Interviewer: The target is serine O-acetyltransferase from Bacillota, possibly just one domain of it, and the binder is a nanobody.

Target sequence: MSIFKELLYWKNNSPSKSYLGVLINPNYHSLIVFRFANFLYRHKVLFLPKILWYINRIIFSIDIDYRASIGKNFMIIHGIGIVIGKNVVIGKNCKVYQNCTLGGNGKSKKIDNVKVTMPIIGNNTAIYSNSTIIGPVLIGNNVIIGAATTIVKDIPDNVIVYEKKNIHKVNIHK

Starting nanobody: QVQLVESGGGLVQAGGSLRLSCAASGSSEIDGLMGWYRQAPGKQRELVAAIALDGYTLYADSVKGRFTLSRDNAKNTVYLQMNSLKPEDTAVYYCNVFGRSGYWGQGTQVTVSS

In silico complex, binder last:
């Protein structure tokens, strides 16, 4: 994995459009801590990945399990209260906003004859704030998960998923 | 688009081994979760195993312990080591991105004789 390519991606996709802006961004710092923890874990280093995961939680309020599989060019936007569980799979060019949860529900199912217990998310998918993706579900490529959306079933490619509706009622003081 | 070329198939006796290769061509990188699929005559195509860029793997129950998936990121290639082959493993093997059935190559034939 090329760290320079991911830094360039962040520069090109951040509001500041500057390397300095990214290098001082705590969301980028949290991603780098995860990347290092995951690398150590995949090379069978004990204990240190868990310490780095703990540091991520304390410093950034971001809970990305070091055993998650996250593809290239991952973006974290307003990264407070993010939870990404063990063995969650995320493809390339994905982004996640604040207060999102990606994890299991204690169940399993077969997707293409393979037993899956955690979400598998395709490429180029955006997960907007306060959304929850729970259980053994396949989220396709080029998907937009709208804010405050709960996903418990498979989502095909190239769709926008949302569920938020506004209801208003005249407020009558008593 | 990713163009993927399968190779390494052949005829082998039961109990034997084969190593399949999946190489990306052109300017594309093998990103995301890459899968090996197989299709026997008259059957639906099924996933056999999948591997992510960081080495995370998933296996179908029918091949666990017998097949090993690996990748060489420098060569942009994914390998499927198939050991203890059974006649039931006879199929055309394809590689593709997991969870999507967009573009399929010609595959590579694996035939296991009893």
């Amino acid at each position: 994995m090329s760290i320079f390519k991911e830094l360039l991606y962040w520069k090109n996709n951040s509001p500041s459009k500057s390397y300095l802006g990214v290098l001082i961004n705590p969301n980028y710092h949290s991603l780098i801590v995860f990347r290092f923890a995951n690398f150590l874990y995949r090379h069978k280093v004990l204990f240190l990945p868990k310490i780095l995961w703990y540091i991520n939680r304390i410093i950034f309020s971001i809970d990305i399990d070091y055993r998650a599989s996250i593809g290239k060019n991952f973006m974290i936007i307003h990264g407070i209260g993010i939870v990404i569980g063990k063995n969650v799979v995320i493809g390339k060019n994905c982004k996640v906003y604040q207060n999102c949860t990606l994890g299991g529900n204690g169940k399993s199912k077969k997707i293409d004859n393979v037993k899956v217990t955690m979400p598998i998310i395709g490429n180029n998918t955006a997960i907007y704030s306060n959304s929850t993706i729970i259980g053994p579900v396949l989220i396709g490529n080029n998907v937009i998960i709208g804010a405050a959306t709960t996903i418990v079933k498979d989502i095909p490619d190239n769709v926008i998923v949302y569920e938020k509706k506004n209801i208003h009622k005249v407020n009558i003081h008593k | 688009q990713v163009q993927l070329v399968e190779s390494g198939g052949g005829l082998v006796q039961a109990g034997g081994s084969l190593r399949l290769s999946c190489a990306a061509s052109g300017s594309s990188e093998i990103d995301g979760l890459m899968g090996w699929y197989r299709q026997a005559p008259g059957k639906q195509r099924e996933l056999v195993a999948a591997i992510a860029l960081d080495g995370y793997t998933l296996y179908a129950d029918s091949v666990k312990g017998r097949f090993t998936l690996s990748r060489d990121n420098a060569k942009n290639t994914v390998y499927l080591q198939m050991n203890s082959l059974k006649p039931e493993d006879t199929a055309v093997y394809y590689c593709n991105v997991f969870g999507r059935s967009g573009y399929w190559g010609q595959g590579t034939q694996v035939t296991v004789s009893s």

How does it sit?

Designer: Numbering runs sequentially along each chain, with no antibody scheme. The binder's CDR1 faces target Lys72, Lys92 and a hydrophobic patch around Ile120, while CDR2 meets target Arg42, Ser69 and Val89. The framework lies along the target's Lys110 to Val114 stretch, and CDR3 reaches target Ile120 and Asp157. Every structure and binding effect here is computed, not measured.

Interviewer: Binder Asp31 forms salt bridges with target Lys72 and Lys92. Is predicted binding worse or better with D31I?

Designer: Far worse, with no reliable pose. Isoleucine cannot pair with either lysine, which probably removes an anchor. The starting design remains the template, the best so far.

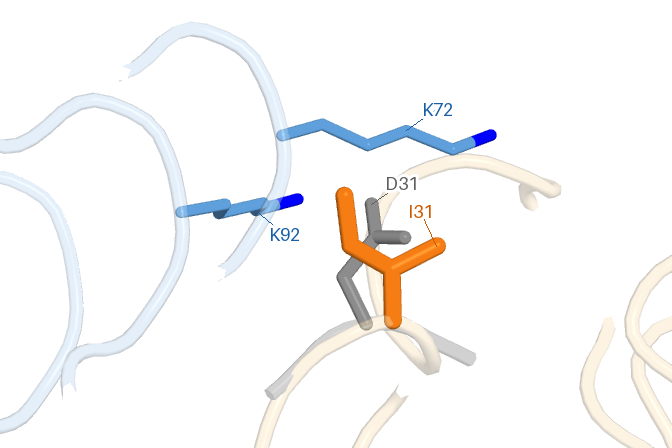
D31I near target Lys72 and Lys92, with the old side chain gray, the new one orange and target residues blue. Throughout, dashed lines are the polar contacts of just the one model drawn; only those that persist from model to model count as bonds in the text.

Interviewer: In CDR2, Asp54 pairs with target Arg42 and hydrogen-bonds to Ser69. What is the expected outcome of D54I?

Designer: Diminished binding, so the template stays. Ile54 rests against target Arg42, Arg67 and Ser69, but nonpolar contact seems a poor substitute for a carboxylate in such polar surroundings.

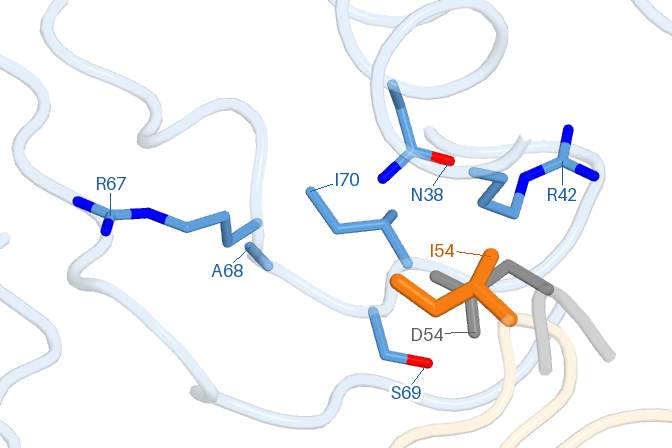
D54I with target Arg42, Arg67 and Ser69.

Interviewer: Nearby Tyr56 lies against target Arg42, Ser69, Asn87 and Val89. After Y56R, is the binder predicted to attach better?

Designer: No, much less well, and no dependable pose emerges. The change removes a flat ring and may bring positive charge too close to target Arg42. Tyr56 stays.

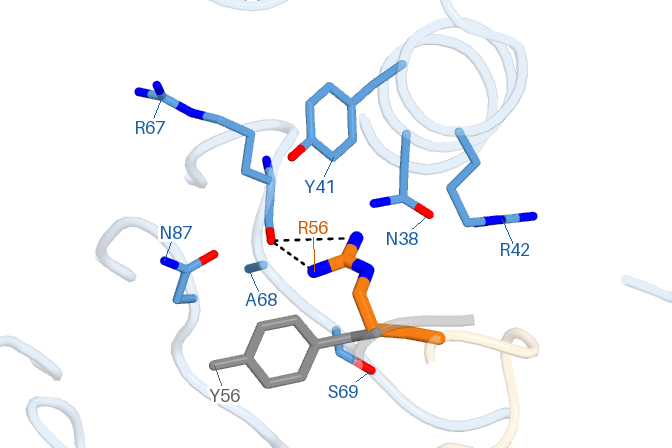
Y56R with target Arg42, Ser69 and Asn87.

Interviewer: Gly32 in CDR1 only grazes target Asn123. Would the modelled binder bind better or worse after G32F?

Designer: Better. Phe32 settles against target Gly91, Ile120, Ile121 and Gly122. Those glycines leave backbone exposed, and the ring probably fills space that was empty. This variant becomes the template.

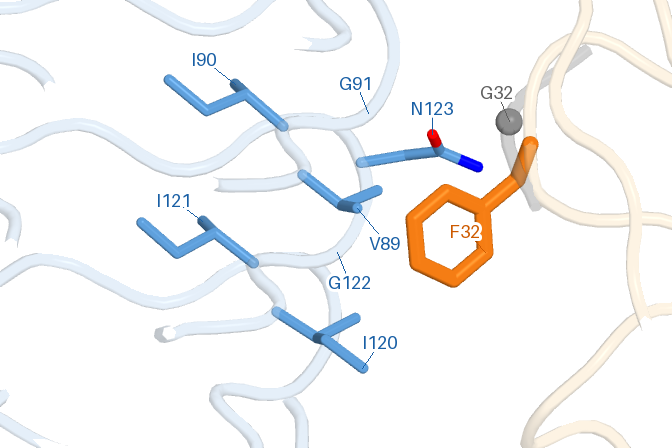
G32F with target Gly91, Ile120, Ile121 and Gly122.

Interviewer: In CDR2, Leu53 leans on target Lys72, and Tyr59 brushes target Val114. What is the predicted impact of L53I+Y59E on binding strength?

Designer: It increases, and both changes carry forward. Ile53 and Glu59 keep much the same contacts, while binder Asp31 gains a hydrogen bond to target Asn123 and Tyr56 leaves target Ser69. The contacts don't clearly explain the gain or single out either change.

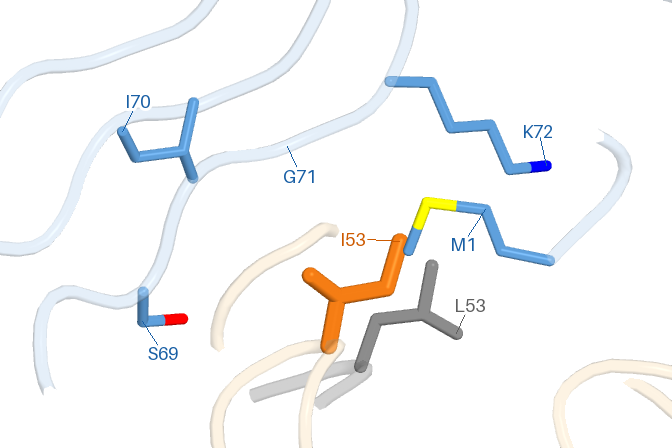
L53I with target Gly71 and Lys72.

Interviewer: Tyr56 now rests on target Asn87 and Val89, and Leu58 on target Val114. In which direction does Y56V+L58M push computed binding?

Designer: Sharply downward, without a trustworthy pose, so neither is kept. Valine may be too short to replace the ring, though methionine could share the blame.

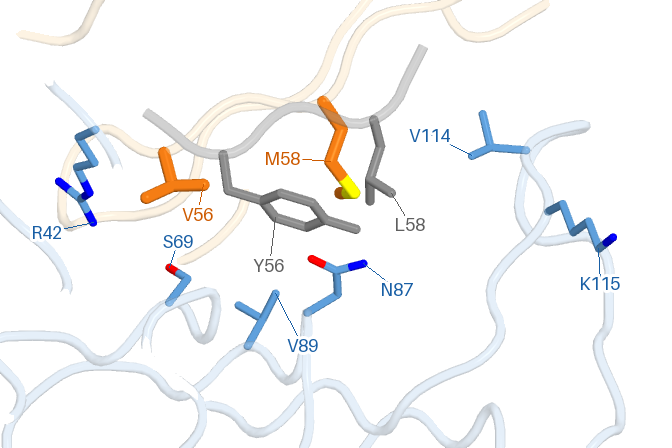
Y56V+L58M with target Asn87, Val89 and Val114.

Interviewer: Asp31 hydrogen-bonds to target Asn123, Phe32 covers target Val89 to Gly91 plus Gly122 and Asn123, and Tyr56 meets target Asn87 and Val89. Is predicted binding worse or better with D31H+F32Q+Y56S?

Designer: Far worse, and the pose is uncertain. Losing an acid and two aromatic rings together probably strips away too much, but their shares can't be separated. The template holds.

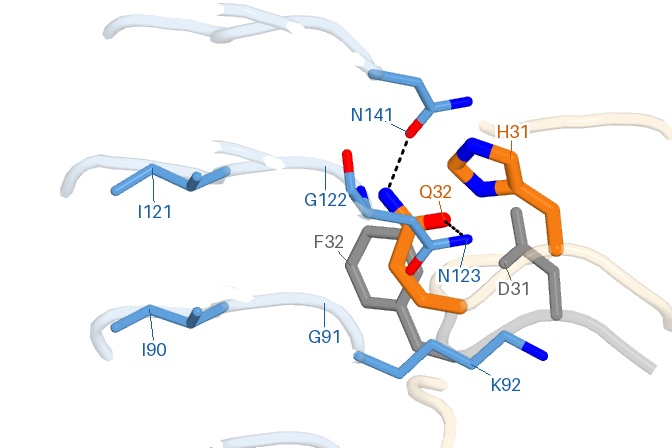
D31H+F32Q with target Gly91, Lys92, Gly122 and Asn123.

Interviewer: Glu29 in CDR1 forms a salt bridge with target Lys72. What is the expected outcome of E29L?

Designer: Diminished binding, so Glu29 stays. Leu29 finds no lasting partner. Binder Asp31 regains its bridges to target Lys72 and Lys92 but loses its bond to Asn123, and Phe32 slips off target Val89 and Ile90. A second acid here apparently helps.

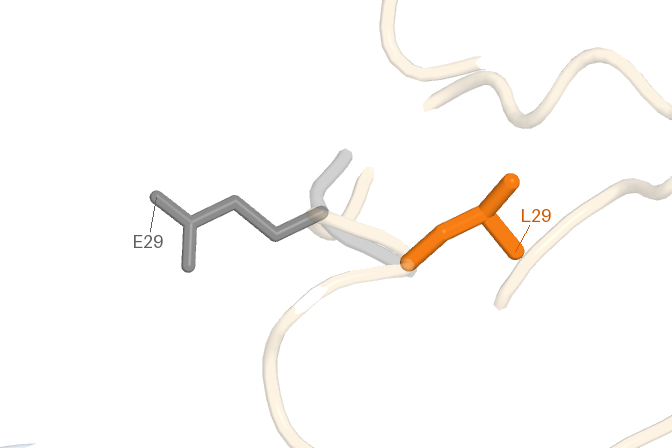
E29L, with the old binder laid onto the new pose and no target residue close enough to draw.

Interviewer: Glu59 hardly reaches target Val114, and Gly99 in CDR3 has no steady contact. After E59Y+G99R, is the binder predicted to attach better?

Designer: Yes, and this is the new template. Arg99 lies against target Ile111 and Leu138 and pairs with Asp112, although binder Phe98 loses contact with target Ile111. The restored Tyr59 stays peripheral. Arginine's long stem and charged tip plausibly suit this mixed surface, but neither change is tested alone.

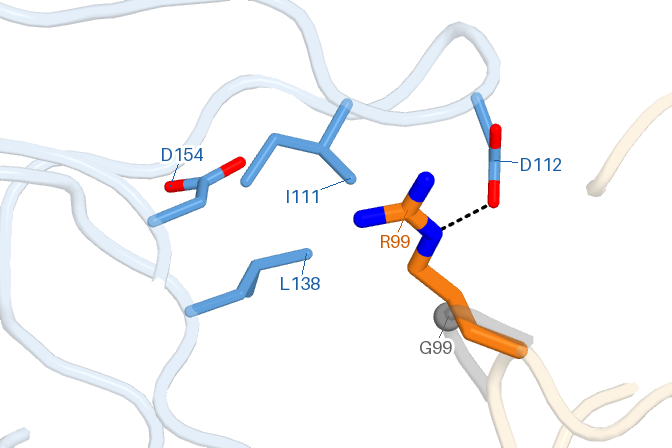
G99R with target Ile111, Asp112 and Leu138.

Interviewer: Asp54 hydrogen-bonds to target Asn38 and Ser69 and pairs with Arg42, while Arg99 has the contacts just described. Would the modelled binder bind better or worse after D54E+R99L?

Designer: Much worse, so both are dropped. Glu54 still touches target Arg42, with a hydrogen bond involving backbone, but the salt bridge and the bonds to Asn38 and Ser69 disappear. Leu99 keeps the hydrophobic contacts and loses the bridge to target Asp112. Glutamate may be too long for its niche, though either change could be responsible.

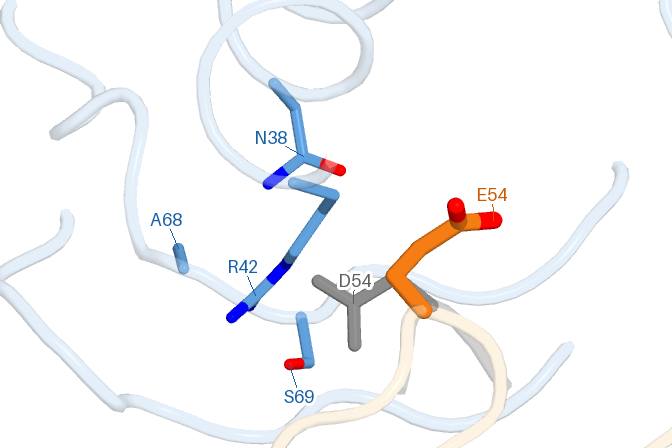
D54E with target Asn38, Arg42 and Ser69.

Interviewer: Met34 in CDR1 makes no steady contact with the target. What is the predicted impact of M34I?

Designer: Binding strength is essentially unaffected. Ile34 also stays off the target, and neighbouring contacts merely shuffle, as might be expected of a position that usually faces the nanobody's core. The template keeps Met34.

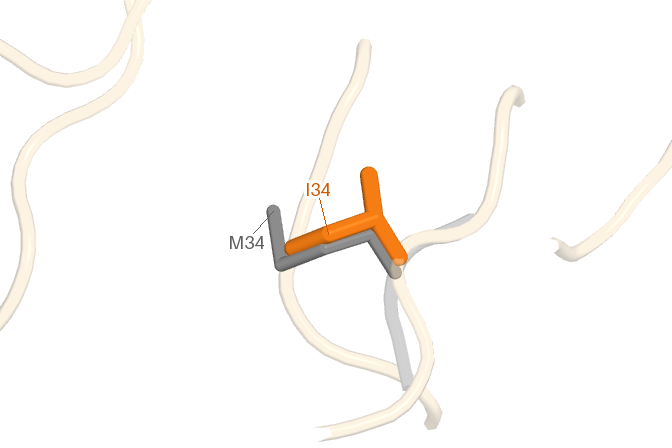
M34I, with no target residue close enough to draw.

Interviewer: Glu29 pairs with target Lys72, Phe32 covers the patch around target Gly91 and Gly122, and Met34 is off the interface. In which direction does E29D+F32Y+M34I push computed binding?

Designer: Upward, and all three enter the template. Asp29 keeps the salt bridge, and Tyr32 sits on target Gly91, Ile121 and Gly122, adding a hydrogen bond to the Ile121 backbone. Binder Glu46 and Leu47 gain contacts around target Asp112, while Arg99 loses its bridge there. The tyrosine hydroxyl is an appealing explanation, since M34I alone is neutral, but E29D may contribute.

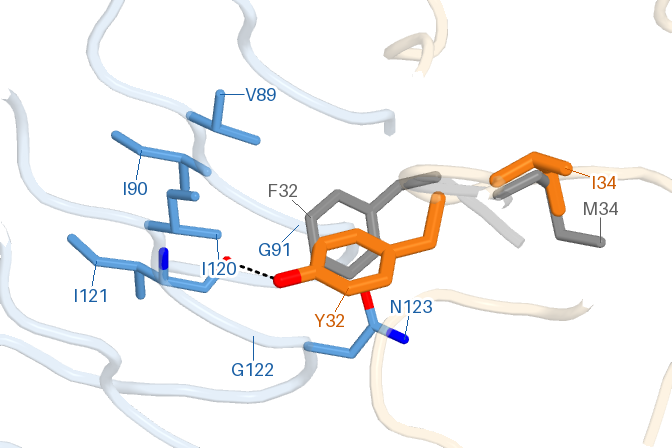
F32Y+M34I with target Gly91, Ile121 and Gly122.

Interviewer: Ser28 in CDR1 has no steady partner, and Ile53 leans on target Lys72. Is predicted binding worse or better with S28T+I53D?

Designer: Worse, and neither is kept. Thr28 stays out of contact, and Asp53 only skims target Lys72 despite the opposite charge. Binder Asp31 loses its bridge to that lysine, and Tyr32 and Asp54 each lose a hydrogen bond. Position 53 probably serves better as hydrophobic support for the lysine's stem.

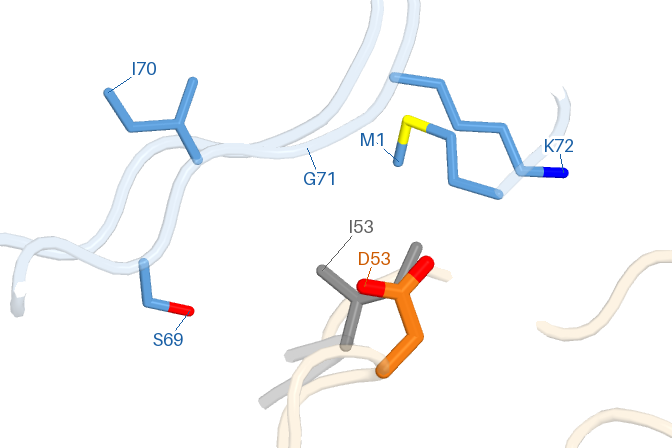
I53D with target Gly71 and Lys72.

Interviewer: Tyr32 bonds to the backbone of target Ile121, and Arg99 rests on target Leu138. What is the expected outcome of Y32F+R99P?

Designer: Diminished binding, so the template stands. Phe32 covers the same patch without the hydrogen bond, and Pro99 still touches target Leu138. Binder Arg100 gains a bridge to target Asp157, but the framework loses contacts with target Ile111 and Asp112. That fits a useful hydroxyl, though proline may also reshape CDR3.

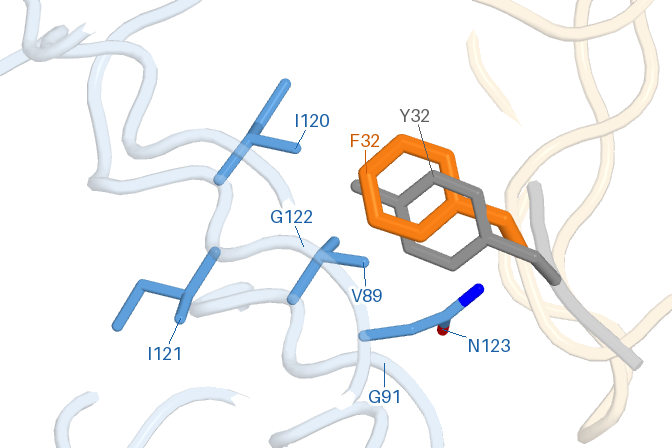
Y32F with target Gly91, Ile120, Ile121 and Gly122.

Interviewer: In this template Asp31 pairs with target Lys72 and Lys92. After D31Q, is the binder predicted to attach better?

Designer: No, far less well, so Asp31 stays. Gln31 touches target Lys72, but both salt bridges vanish. Binder Tyr32 also loses its hydrogen bond, and Ile53 comes off Lys72. Polarity alone seems insufficient, and the charge may help position the neighbours.

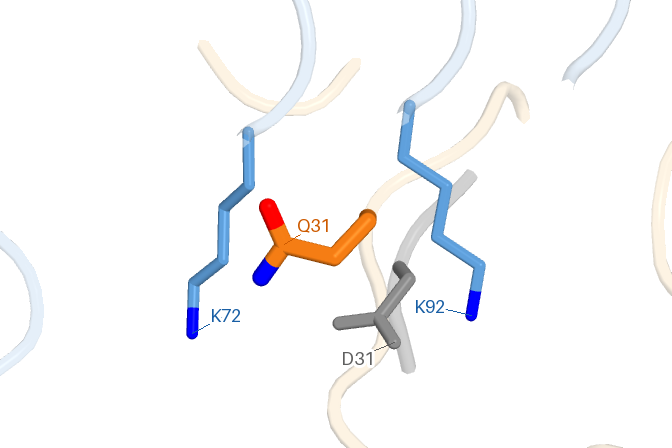
D31Q with target Lys72 and Lys92.

Interviewer: Asp29 pairs with target Lys72, and Asp54 engages target Asn38, Arg42 and Ser69. Would the modelled binder bind better or worse after D29S+D54W?

Designer: Much worse, with no convincing pose, and both are discarded. Two acids disappear from a basic surface, and tryptophan may also crowd the small polar niche.

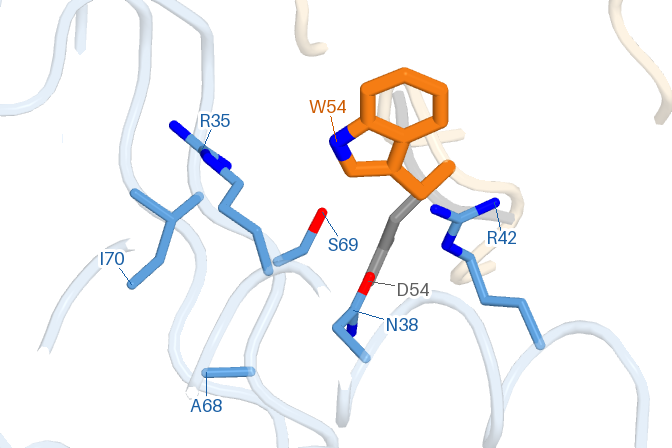
D54W with target Asn38, Arg42 and Ser69.

Interviewer: Asp31 bridges target Lys72 and Lys92, and Tyr56 lies on target Asn87 and Val89. What is the predicted impact of D31W+Y56L?

Designer: Binding strength decreases greatly, leaving the template unchanged. Trp31 only brushes target Asn123, Leu56 touches target Ser69 and Asn87 but not Val89, and binder Tyr32 lets go of target Ile121. The missing charge could explain much of this, so leucine's own cost is unclear.

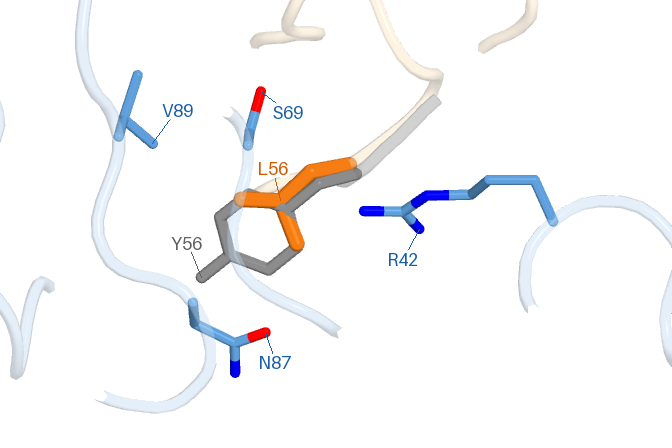
Y56L with target Ser69, Asn87 and Val89.

Interviewer: With Tyr56 still against target Asn87 and Val89, in which direction does Y56R push computed binding on this template?

Designer: Steeply downward, again with no reliable pose. The gains elsewhere apparently cannot make up for trading this ring for a positive charge.

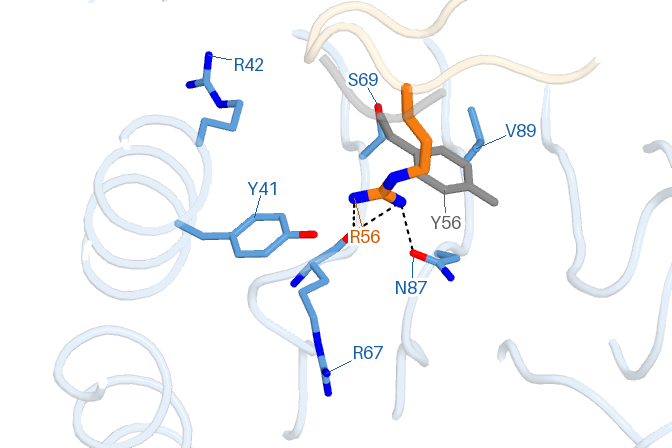
Y56R with target Arg42, Asn87 and Val89.

Interviewer: Which design comes out best overall?

Designer: The current template, which differs from the start by E29D+G32Y+M34I+L53I+G99R. It is predicted to bind far better than the starting design, and its modelled interface is confident.

Best design: QVQLVESGGGLVQAGGSLRLSCAASGSSDIDYLIGWYRQAPGKQRELVAAIAIDGYTLYADSVKGRFTLSRDNAKNTVYLQMNSLKPEDTAVYYCNVFRRSGYWGQGTQVTVSS

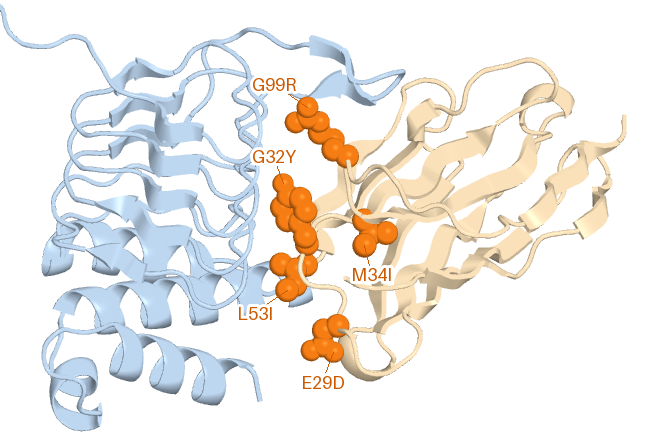
The whole final complex, with the target pale blue, the binder pale orange and side chains that differ from the start as orange spheres.

Interviewer: So what does this target want from a binder?

Designer: The predictions favor well-placed acids alongside aromatic rings. Binder Asp31 belongs between target Lys72 and Lys92, supported by aspartate or glutamate at 29, and Asp54 suits target Asn38, Arg42 and Ser69. Position 32 favors a ring over target Gly91 and Gly122, probably tyrosine for its bond to the Ile121 backbone, and 56 favors tyrosine against target Asn87 and Val89.

With less certainty, the models prefer a hydrophobic residue at binder position 53 against target Lys72, and arginine at 99 beside target Leu138. Binder Leu33, Leu47 and Phe98 supply further hydrophobic contact, and Asp61 pairs with target Lys110, though none of these is varied. Position 34 accepts methionine or isoleucine.

The predictions argue against neutralizing the acids at 29, 31 and 54 or putting arginine at 56. Variants that lengthen Asp54, shrink Tyr56 or add an acid at 53 also fare worse, though always alongside other changes.